Replacements in a minibinder for LINE-1 type transposase domain-containing 1

The surface this binder covers combines an exposed strand, a neighbouring helix with aromatic and long polar side chains, and a patch of strands and loops bearing several arginines. It belongs to LINE-1 type transposase domain-containing 1 from Notothenioidei, and the sequence shown may be a single domain of that protein. Every structure and every verdict on binding here comes from computation, with no experimental measurement behind it.

Target sequence: MSQLDARRETVNQFNKRLVAAETLAGDNFERITSTEKTVEILLTQNKSLLDRLDDMENRSRRVNLRIINIPEGSEKGRDPTEFISDLLMGSLGPDVLSKPPELERAHRSLAPRPGPGGRPRPFVICFHRFQEREKVLRWTRQHELKYRDTSLRVYPDVSAITAKKRAAFNKIKQALYQKGVKFRLLFPARLQVSFEDGTFTFETPEDAHAFYNERVMGKE

Starting binder, 91 residues: MLTLDNISLDSNVLRGYETDDGPDPDFTLFLFVEALLKAGIDPADASRLRALGEKAFDSGLPEDLSEAKDFVKEVAKKNPNAAAIIKSVRR

Co-folded model of the target and the binder:
């Protein structure tokens, strides 16, 4: 009789512990679900804030260019702004620029000076006039800009994030080219694709690749 | 922009593959190599030309440009159709 009562009490204790464990699991599930929802909201807000910050940075750089491969020390003993103004005037010539371009400032990027054989730091060029900045950039898209015997490269001064996003489209651009599909890479980093009667714009390479797989490959 | 001794692609090849600011300098080498592949150059030569072109593009150094230009001339000697595409190769 007492052994049967002891077994009943043991089962009752196990049942109470099981109910408590099930209640805790349900509470934890609700907390996890709520936390996952909060994380989703915060990730969306974080993306929105990063996009706004990137847009503000690119707008502040709108009158700027970057010039790559000017050898370190080329500006030694000179005002860097005057050095770049003269370089641009000498390369583009009077038919494109009637006078040396008006620069607010020109300087090396803030990175540490490279050692011997290292790549030169980019120059950042800030124009007073957006139209002069545009003339220079467009000219360099069709002509070689040189300093002495070194070939220079010129880019818009965009944020590092935007530069990375633009480069990320390179693979899908090659795929679209292979299929004869025309595209245009738009500021800040959007791929516009002209296909059949429509124009489609993609914010990411993944979305462009999905479109390619569904619409371009499916139409072979 | 990369100009292997002012190698200019036909404007029709570049049309529709641009940025807001004109021809895409990071894509022009790809287009050049693809045009040569379509003209029938050896795929191994295309791979080497891309590597040499990228090196010259990244460095801007005259010796790297000369190496890429010399190889373009070799490709042009091997393949008459490629030579026709390389019509702005100056030396």
């Amino acid at each position: 009789m007492s052994q049967l009562d002891a077994r009943r009490e043991t089962v009752n204790q196990f049942n109470k512990r099981l109910v408590a464990a099930e209640t805790l699991a349900g509470d934890n599930f609700e907390r996890i679900t709520s936390t996952e929802k909060t994380v989703e909201i915060l990730l969306t807000q974080n993306k929105s804030l990063l996009d706004r910050l990137d847009d503000m940075e690119n707008r502040s750089r709108r009158v700027n260019l970057r010039i790559i491969n000017i050898p370190e020390g080329s500006e030694k003993g000179r005002d860097p702004t005057e050095f770049i103004s003269d370089l641009l005037m000498g390369s583009l010539g009077p038919d494109v620029l009637s006078k040396p371009p008006e620069l607010e400032r020109a300087h090396r990027s803030l990175a540490p000076r490279p050692g011997p054989g290292g790549r030169p730091r980019p120059f950042v060029i800030c124009f007073h006039r957006f139209q002069e900045r545009e003339k220079v950039l467009r000219w360099t898209r069709q002509h070689e800009l040189k300093y002495r015997d070194t070939s220079l490269r010129v880019y818009p001064d965009v944020s590092a994030i935007t530069a990375k996003k633009r480069a990320a489209f390179n693979k899908i651009k090659q795929a679209l080219y292979q299929k004869g599909v025309k595209f245009r890479l738009l500021f800040p980093a959007r791929l516009q694709v002209s296909f059949e009667d429509g124009t489609f714009t993609f914010e990411t390479p993944e979305d462009a690749h999905a479109f390619y797989n569904e619409r371009v490959m499916g139409k072979e | 922009m990369l100009t292997l001794d002012n190698i200019s692609l036909d404007s029709n090849v570049l049309r529709g593959y641009e940025t807001d600011d004109g021809p895409d300098p990071d894509f022009t080498l790809f287009l050049f190599v693809e045009a040569l592949l379509k003209a029938g150059i050896d795929p191994a030569d295309a791979s080497r030309l891309r590597a040499l072109g990228e090196k010259a593009f990244d460095s801007g150094l005259p010796e790297d440009l000369s190496e890429a230009k010399d190889f373009v001339k070799e490709v042009a000697k091997k393949n008459p159709n490629a030579a026709a595409i390389i019509k702005s190769v100056r030396r």

Each variant is made from the current lead, the best design up to that point, and is compared with it. All replacements are in the binder.

1. Problem: What does p.Glu18Arg do in the binder's strand? Solution: Predicted affinity increases greatly. Glu18 makes a backbone hydrogen bond with target Leu185; Arg18 keeps it and also pairs with the backbone of target Phe183. Elsewhere, binder Tyr17 gains packing against target Val181, and binder Lys38 a hydrogen bond to target Tyr177. The new bonding at position 18 is through the main chain, so arginine may help by settling the strand pairing, even with the positive target Arg184 nearby. This variant becomes the current lead.

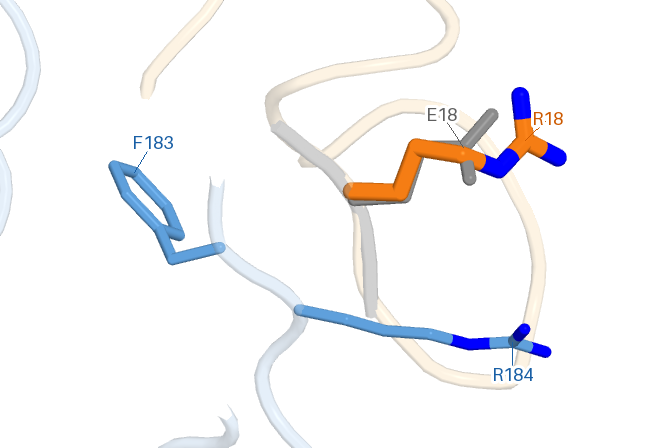
The p.Glu18Arg site beside target Phe183 and Arg184, with the old side chain in gray, the new one in orange and target residues in blue. The close-ups each come from a single predicted structure, whose polar contacts are dashed; some don't hold up in repeat predictions, and the text doesn't count them.

2. Problem: How does p.Asp26Tyr, in the binder's second helix, affect the complex? Solution: The variant is predicted to bind much worse. Asp26 hydrogen-bonds to target Tyr155 and rests against it, whereas with Tyr26 no reliable binding arrangement emerges. A large ring probably fits poorly where a short carboxylate meets the target's tyrosine in this pose. Asp26 stays.

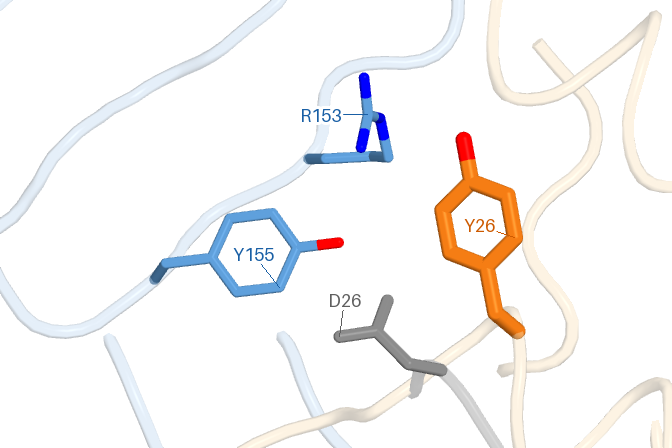
The p.Asp26Tyr site with target Arg153 and Tyr155.

3. Problem: What follows from p.Met1Tyr at the start of the binder chain? Solution: Predicted affinity decreases. Met1 forms backbone hydrogen bonds with target Thr140 and His143. Tyr1 instead lies against target Gln142 and His143, and the bond from binder Lys38 to target Tyr177 disappears. The ring's packing seems a poor trade for those hydrogen bonds, and Met1 is kept.

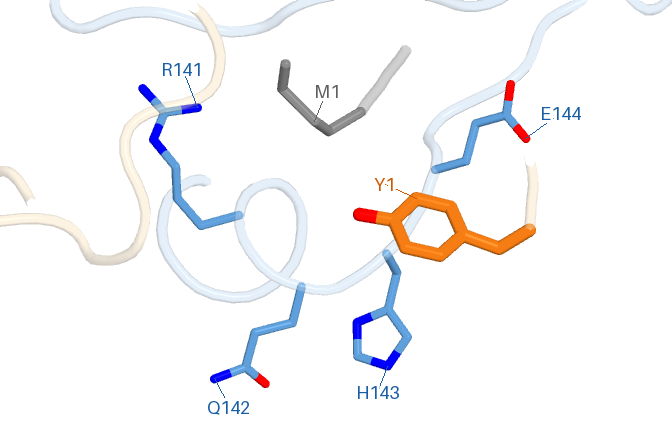
The p.Met1Tyr site with target Arg141, Gln142, His143 and Glu144.

4. Problem: What is the effect of p.Gly60Asn, in the loop between the binder's third and fourth helices? Solution: Predicted binding is far weaker. Gly60 makes a backbone hydrogen bond with target Ser151, and the Asn60 variant cannot be placed on the target with confidence. Having no side chain, glycine may allow a close approach or a turn that asparagine hinders. The current lead is unchanged.

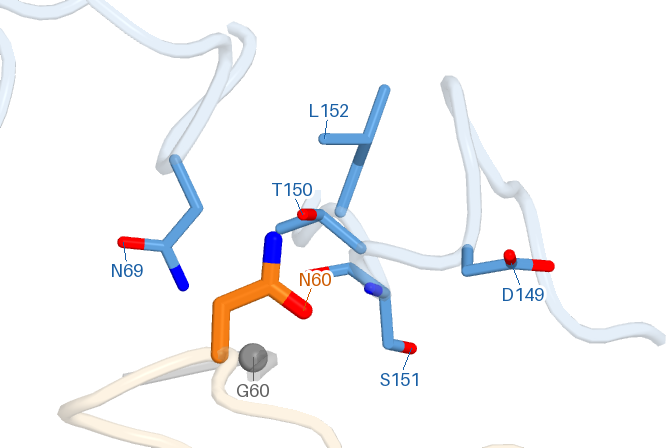
The p.Gly60Asn site with target Asn69 and the stretch from Asp149 to Leu152.

5. Problem: How does the binder fare with p.Asp24Ser/p.Glu34Trp? Solution: It is predicted to bind much worse. In the current lead, Asp24, in a loop, forms a salt bridge with target Lys173, while Glu34, in the second helix, leans on target Tyr177 and hydrogen-bonds to target Gln178. The variant has no dependable pose. Serine gives up the charge needed for the bridge and tryptophan adds considerable bulk, but either or both could be responsible. Neither is kept.

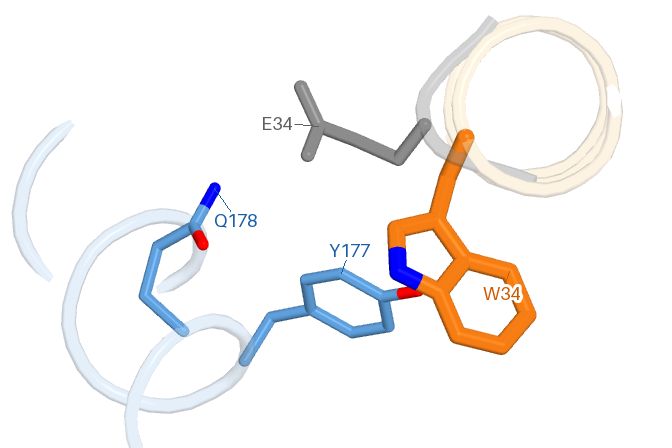
The p.Glu34Trp site with target Tyr177 and Gln178.

6. Problem: What comes of p.Phe32Tyr/p.Ser66Ala, in the binder's second and fourth helices? Solution: Predicted affinity increases. Position 32 has no consistent target contact with either ring. Ser66 has none either, but Ala66 packs against target Ile68 and Arg153 as the binder shifts position. Binder Phe57 gains a backbone hydrogen bond to target Asn170, binder Pro62 meets target Tyr155, and binder Glu63 forms a salt bridge with target Arg66. In exchange, binder Asp26 lets go of target Tyr155, and binder Tyr17 of target Val181. Alanine favors helices and plausibly suits this nonpolar spot, though its effect cannot be separated from that of Tyr32. Both replacements enter the current lead.

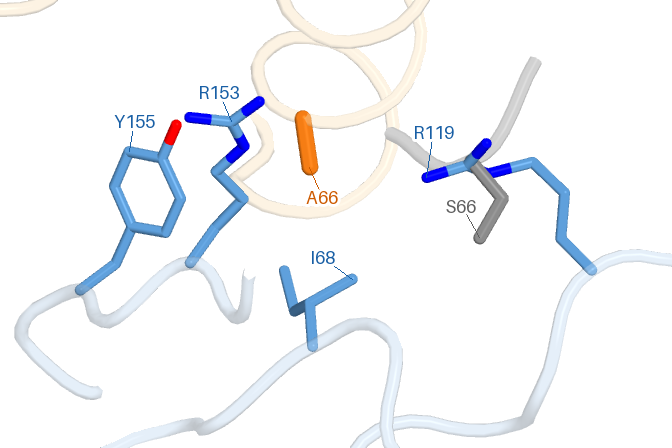
The p.Ser66Ala site with target Ile68, Arg119, Arg153 and Tyr155.

7. Problem: What does p.Leu65Arg change in the binder's fourth helix? Solution: Predicted affinity is about the same. Arg65 lies against target Tyr155 as Leu65 does, perhaps because the hydrocarbon part of arginine can stand in for leucine. New packing of binder Asp24 against target Lys173, and of binder Phe57 against target Asn170 and Gln174, brings no clear advantage. Leu65 remains.

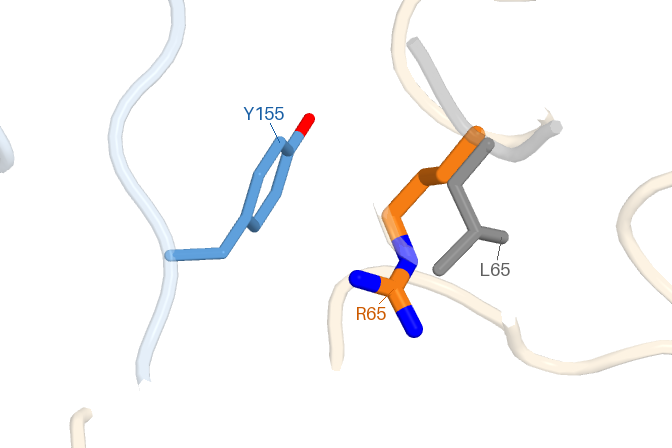
The p.Leu65Arg site with target Tyr155.

8. Problem: What happens with p.Gly16Met/p.Asp24Pro, on either side of the binder's strand? Solution: Predicted affinity decreases sharply. Gly16 hydrogen-bonds through its backbone to target Phe183, and Asp24 touches that same residue while forming its salt bridge with target Lys173. No trustworthy complex is modelled for the variant. Methionine may crowd the approach to the target strand, and proline removes a charge and restricts the loop. The cost cannot be assigned to either alone, and both are dropped.

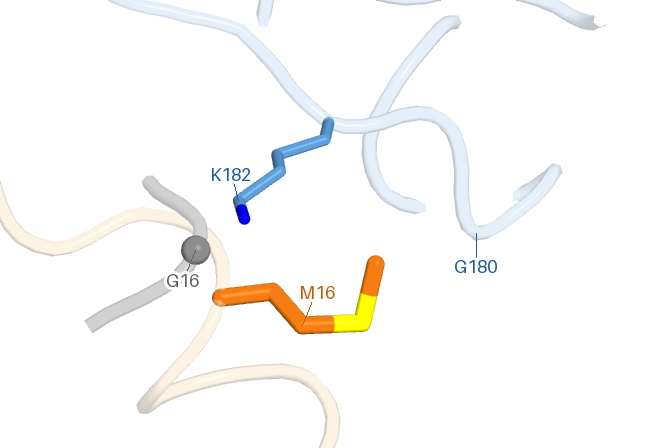
The p.Gly16Met site with target Gly180 and Lys182.

9. Problem: Where does p.Asp20Asn/p.Phe27Ile, in the loop after the strand and in the second helix, leave the binder? Solution: It is predicted to bind far worse. Asp20 hydrogen-bonds to the backbone of target Leu185 and Phe187 and packs against target Leu186; Asn20 only grazes target Arg138 and Gln142. Ile27 keeps the contacts of Phe27 with target Lys173, Gln174 and Tyr177 but loses target Phe183. The binder moves, and its Gly16 and Arg18 lose their backbone bonds to target Phe183. Binder Asp21 gains salt bridges with target Arg138 and Arg184, and binder Val13 reaches target Tyr177, but these apparently cannot make up for the disrupted strand pairing. Which replacement drives the move is unresolved, and neither is retained.

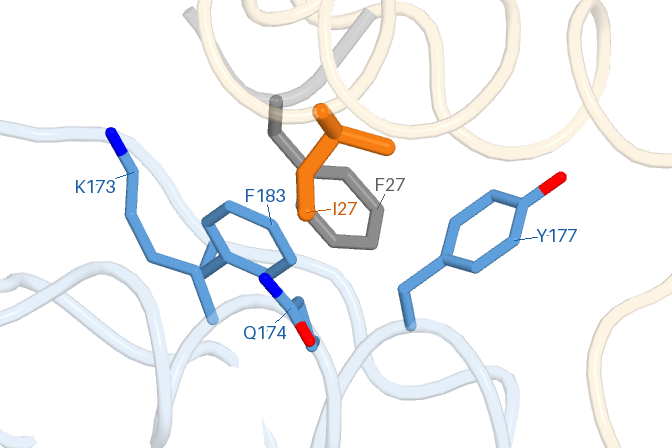
The p.Phe27Ile site with target Lys173, Gln174, Tyr177 and Phe183.

10. Problem: What does p.Asp20Glu do in that same loop? Solution: Predicted affinity decreases steeply. Where Asp20 fits against target Leu185, Leu186 and Phe187, Glu20 yields no credible pose. The charge is the same and the side chain just one methylene longer, which suggests that the bond to the backbone of target Phe187 needs aspartate's particular reach. Asp20 stays.

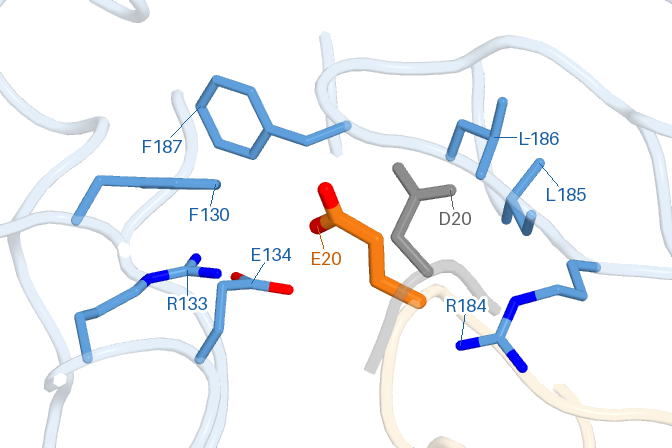
The p.Asp20Glu site with target Arg133, Glu134 and the stretch from Arg184 to Phe187.

11. Problem: How does p.Leu61Ile/p.Arg90Gln, in a loop and the binder's last helix, compare with the current lead? Solution: Predicted binding is essentially unchanged. Ile61, like Leu61, merely brushes target Ala163. Arg90 has no lasting target contact, and Gln90 only just reaches target Gln142. Both positions appear too peripheral for these changes to matter, and the pair is not carried forward.

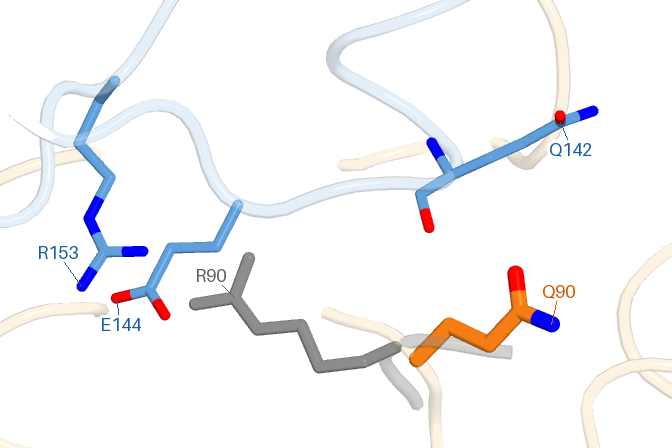
The p.Arg90Gln site with target Gln142, Glu144 and Arg153.

12. Problem: What is the result of p.Leu2Ile, near the binder's amino terminus? Solution: Predicted affinity holds level. Leu2 makes no steady contact, while Ile2 settles against target Gln174. Packing from a presumably mobile chain end may be worth little, and Leu2 is kept.

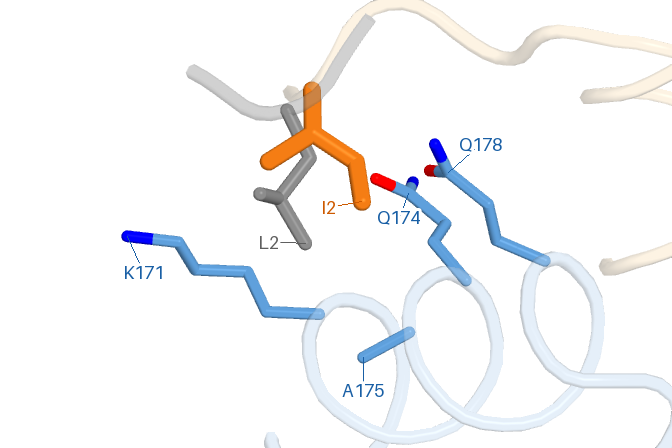
The p.Leu2Ile site with target Lys171, Gln174, Ala175 and Gln178.

13. Problem: What does p.Tyr17Phe do in the binder's strand? Solution: The variant is predicted to bind much worse. Tyr17 packs against target Tyr177, Lys182 and Phe183, but with Phe17 the binder's placement becomes uncertain. Only a hydroxyl is removed, and since no hydrogen bond is seen for it, the contacts do not explain so large a loss. The current lead keeps Tyr17.

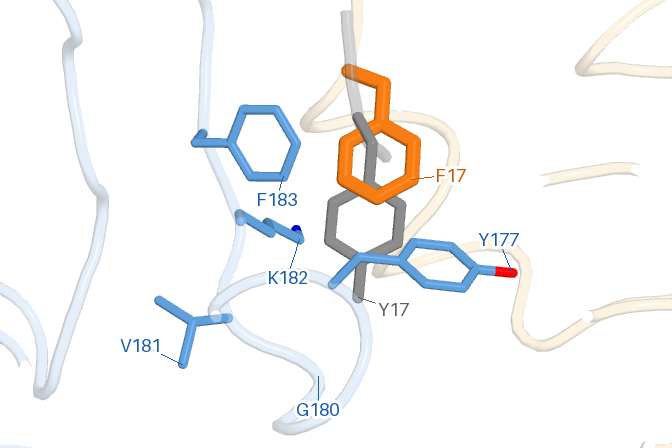
The p.Tyr17Phe site with target Tyr177 and the stretch from Gly180 to Phe183.

14. Problem: How does p.Leu61Glu, which puts a charge in the loop before the fourth helix, affect binding? Solution: Predicted affinity neither clearly increases nor decreases. Glu61 skims target Ala163 just as Leu61 does, so its carboxylate probably remains in solvent. Binder Asp26 gains packing against target Asn170, binder Phe27 loses target Gln174, and binder Lys69 is no longer close to the like charge of target Arg153. The replacement is not adopted.

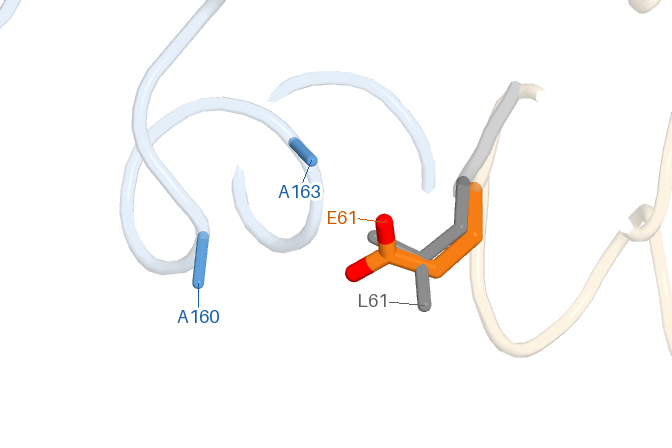
The p.Leu61Glu site with target Ala160 and Ala163.

15. Problem: What follows from p.Leu2Thr/p.Glu67Gln, at the amino terminus and in the fourth helix? Solution: The variant is predicted to bind about as well as the current lead. Neither Leu2 nor Thr2 holds a target contact. Gln67 rests against target Arg119 as Glu67 does, suggesting that this contact depends more on shape than on charge. Binder Lys69 again moves away from target Arg153, without evident benefit. Neither replacement is kept.

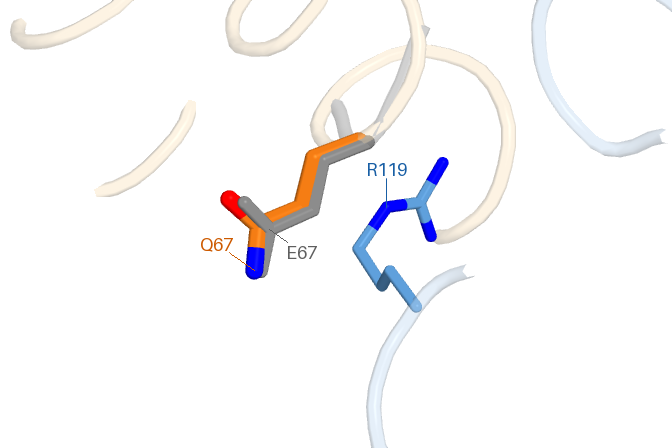
The p.Glu67Gln site with target Arg119.

16. Problem: What do the aromatic rings of p.Leu4Trp/p.Leu61Tyr do in the binder's loops? Solution: Predicted affinity stays much the same. Leu4 has no stable contact, and Trp4 only lightly touches target Glu144 and Arg153. Tyr61 packs against target Ala163, which Leu61 hardly reaches. The rings probably bury too little surface at these edges to help, and the current lead stands.

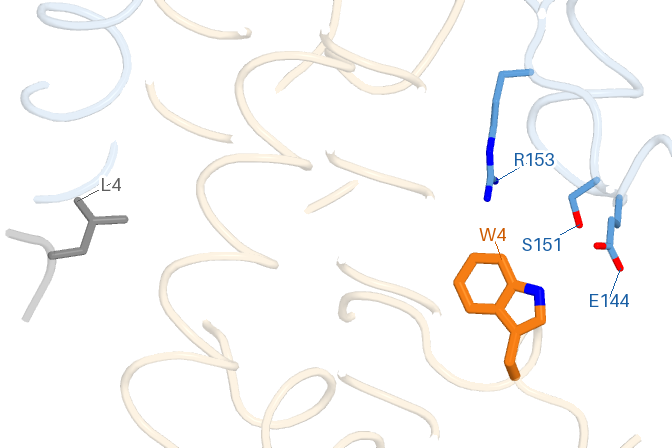
The p.Leu4Trp site with target Glu144, Ser151 and Arg153.

17. Problem: How does the binder respond to p.Arg18Phe/p.Asp70Leu, in its strand and fourth helix? Solution: Predicted affinity decreases greatly. Arg18 pairs with the backbone of target Phe183 and Leu185, close to the like charge of target Arg184. Asp70 hydrogen-bonds to target Asn69 and forms salt bridges with target Arg119 and Arg153. The variant has no convincing pose. Leucine cannot make the side-chain bonds of Asp70, a plausible cause, but phenylalanine may also unsettle the strand. Both replacements are set aside.

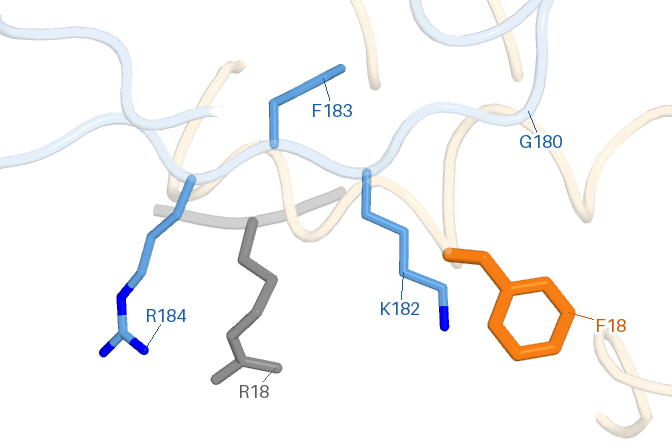
The p.Arg18Phe site with target Gly180, Lys182, Phe183 and Arg184.

The best design overall is variant 6, which carries p.Glu18Arg/p.Phe32Tyr/p.Ser66Ala. It is predicted to bind far better than the starting binder, and its interface is modelled with confidence.

Final binder: MLTLDNISLDSNVLRGYRTDDGPDPDFTLFLYVEALLKAGIDPADASRLRALGEKAFDSGLPEDLAEAKDFVKEVAKKNPNAAAIIKSVRR

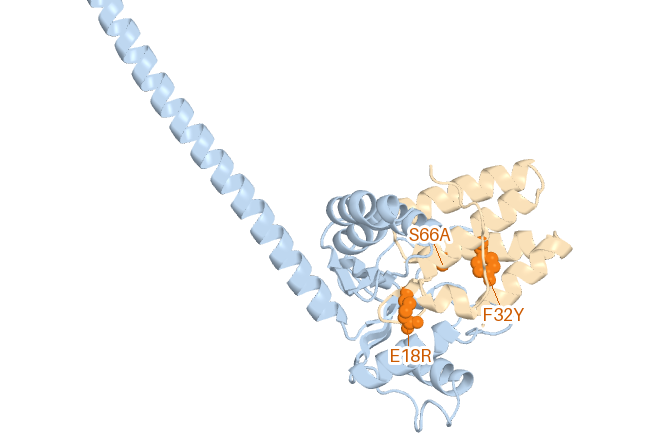
The whole final complex, with the target in pale blue, the binder in pale orange and the side chains that differ from the start as orange spheres.

What does this target want from a binder? The predictions favor backbone pairing along target Phe183 to Leu185, supplied by binder Gly16, Arg18 and Asp20. They prefer arginine to glutamate at binder position 18, a short aspartate at 20 reaching the backbone of target Phe187, and tyrosine at 17 against target Tyr177, Lys182 and Phe183. Beside the strand, the favored design sets binder Phe27, Phe30 and Leu31 against the target helix bearing Gln174 and Tyr177, with binder Asp24 facing target Lys173.

On the arginine-rich patch, the predictions favor small Ala66, introduced together with Tyr32, against target Ile68 and Arg153, while binder Pro62 and Leu65 cover target Tyr155. Acidic binder residues meet the target's positive charges: Glu63 pairs with target Arg66, and Asp70 with target Arg119 and Arg153. Binder Lys73 in turn pairs with target Glu144. The support for binder Gly16, Asp24, Phe27 and Asp70 rests on contacts and paired replacements, so their individual worth is less certain.

The predictions argue against lengthening binder Asp20 or removing the hydroxyl of Tyr17 and, in the earlier pose where they are tested, against tyrosine at positions 1 or 26 and asparagine at 60. Binder positions 2, 4, 61, 65, 67 and 90 accept the replacements tried, but extra contact at the margins brings no clear predicted gain.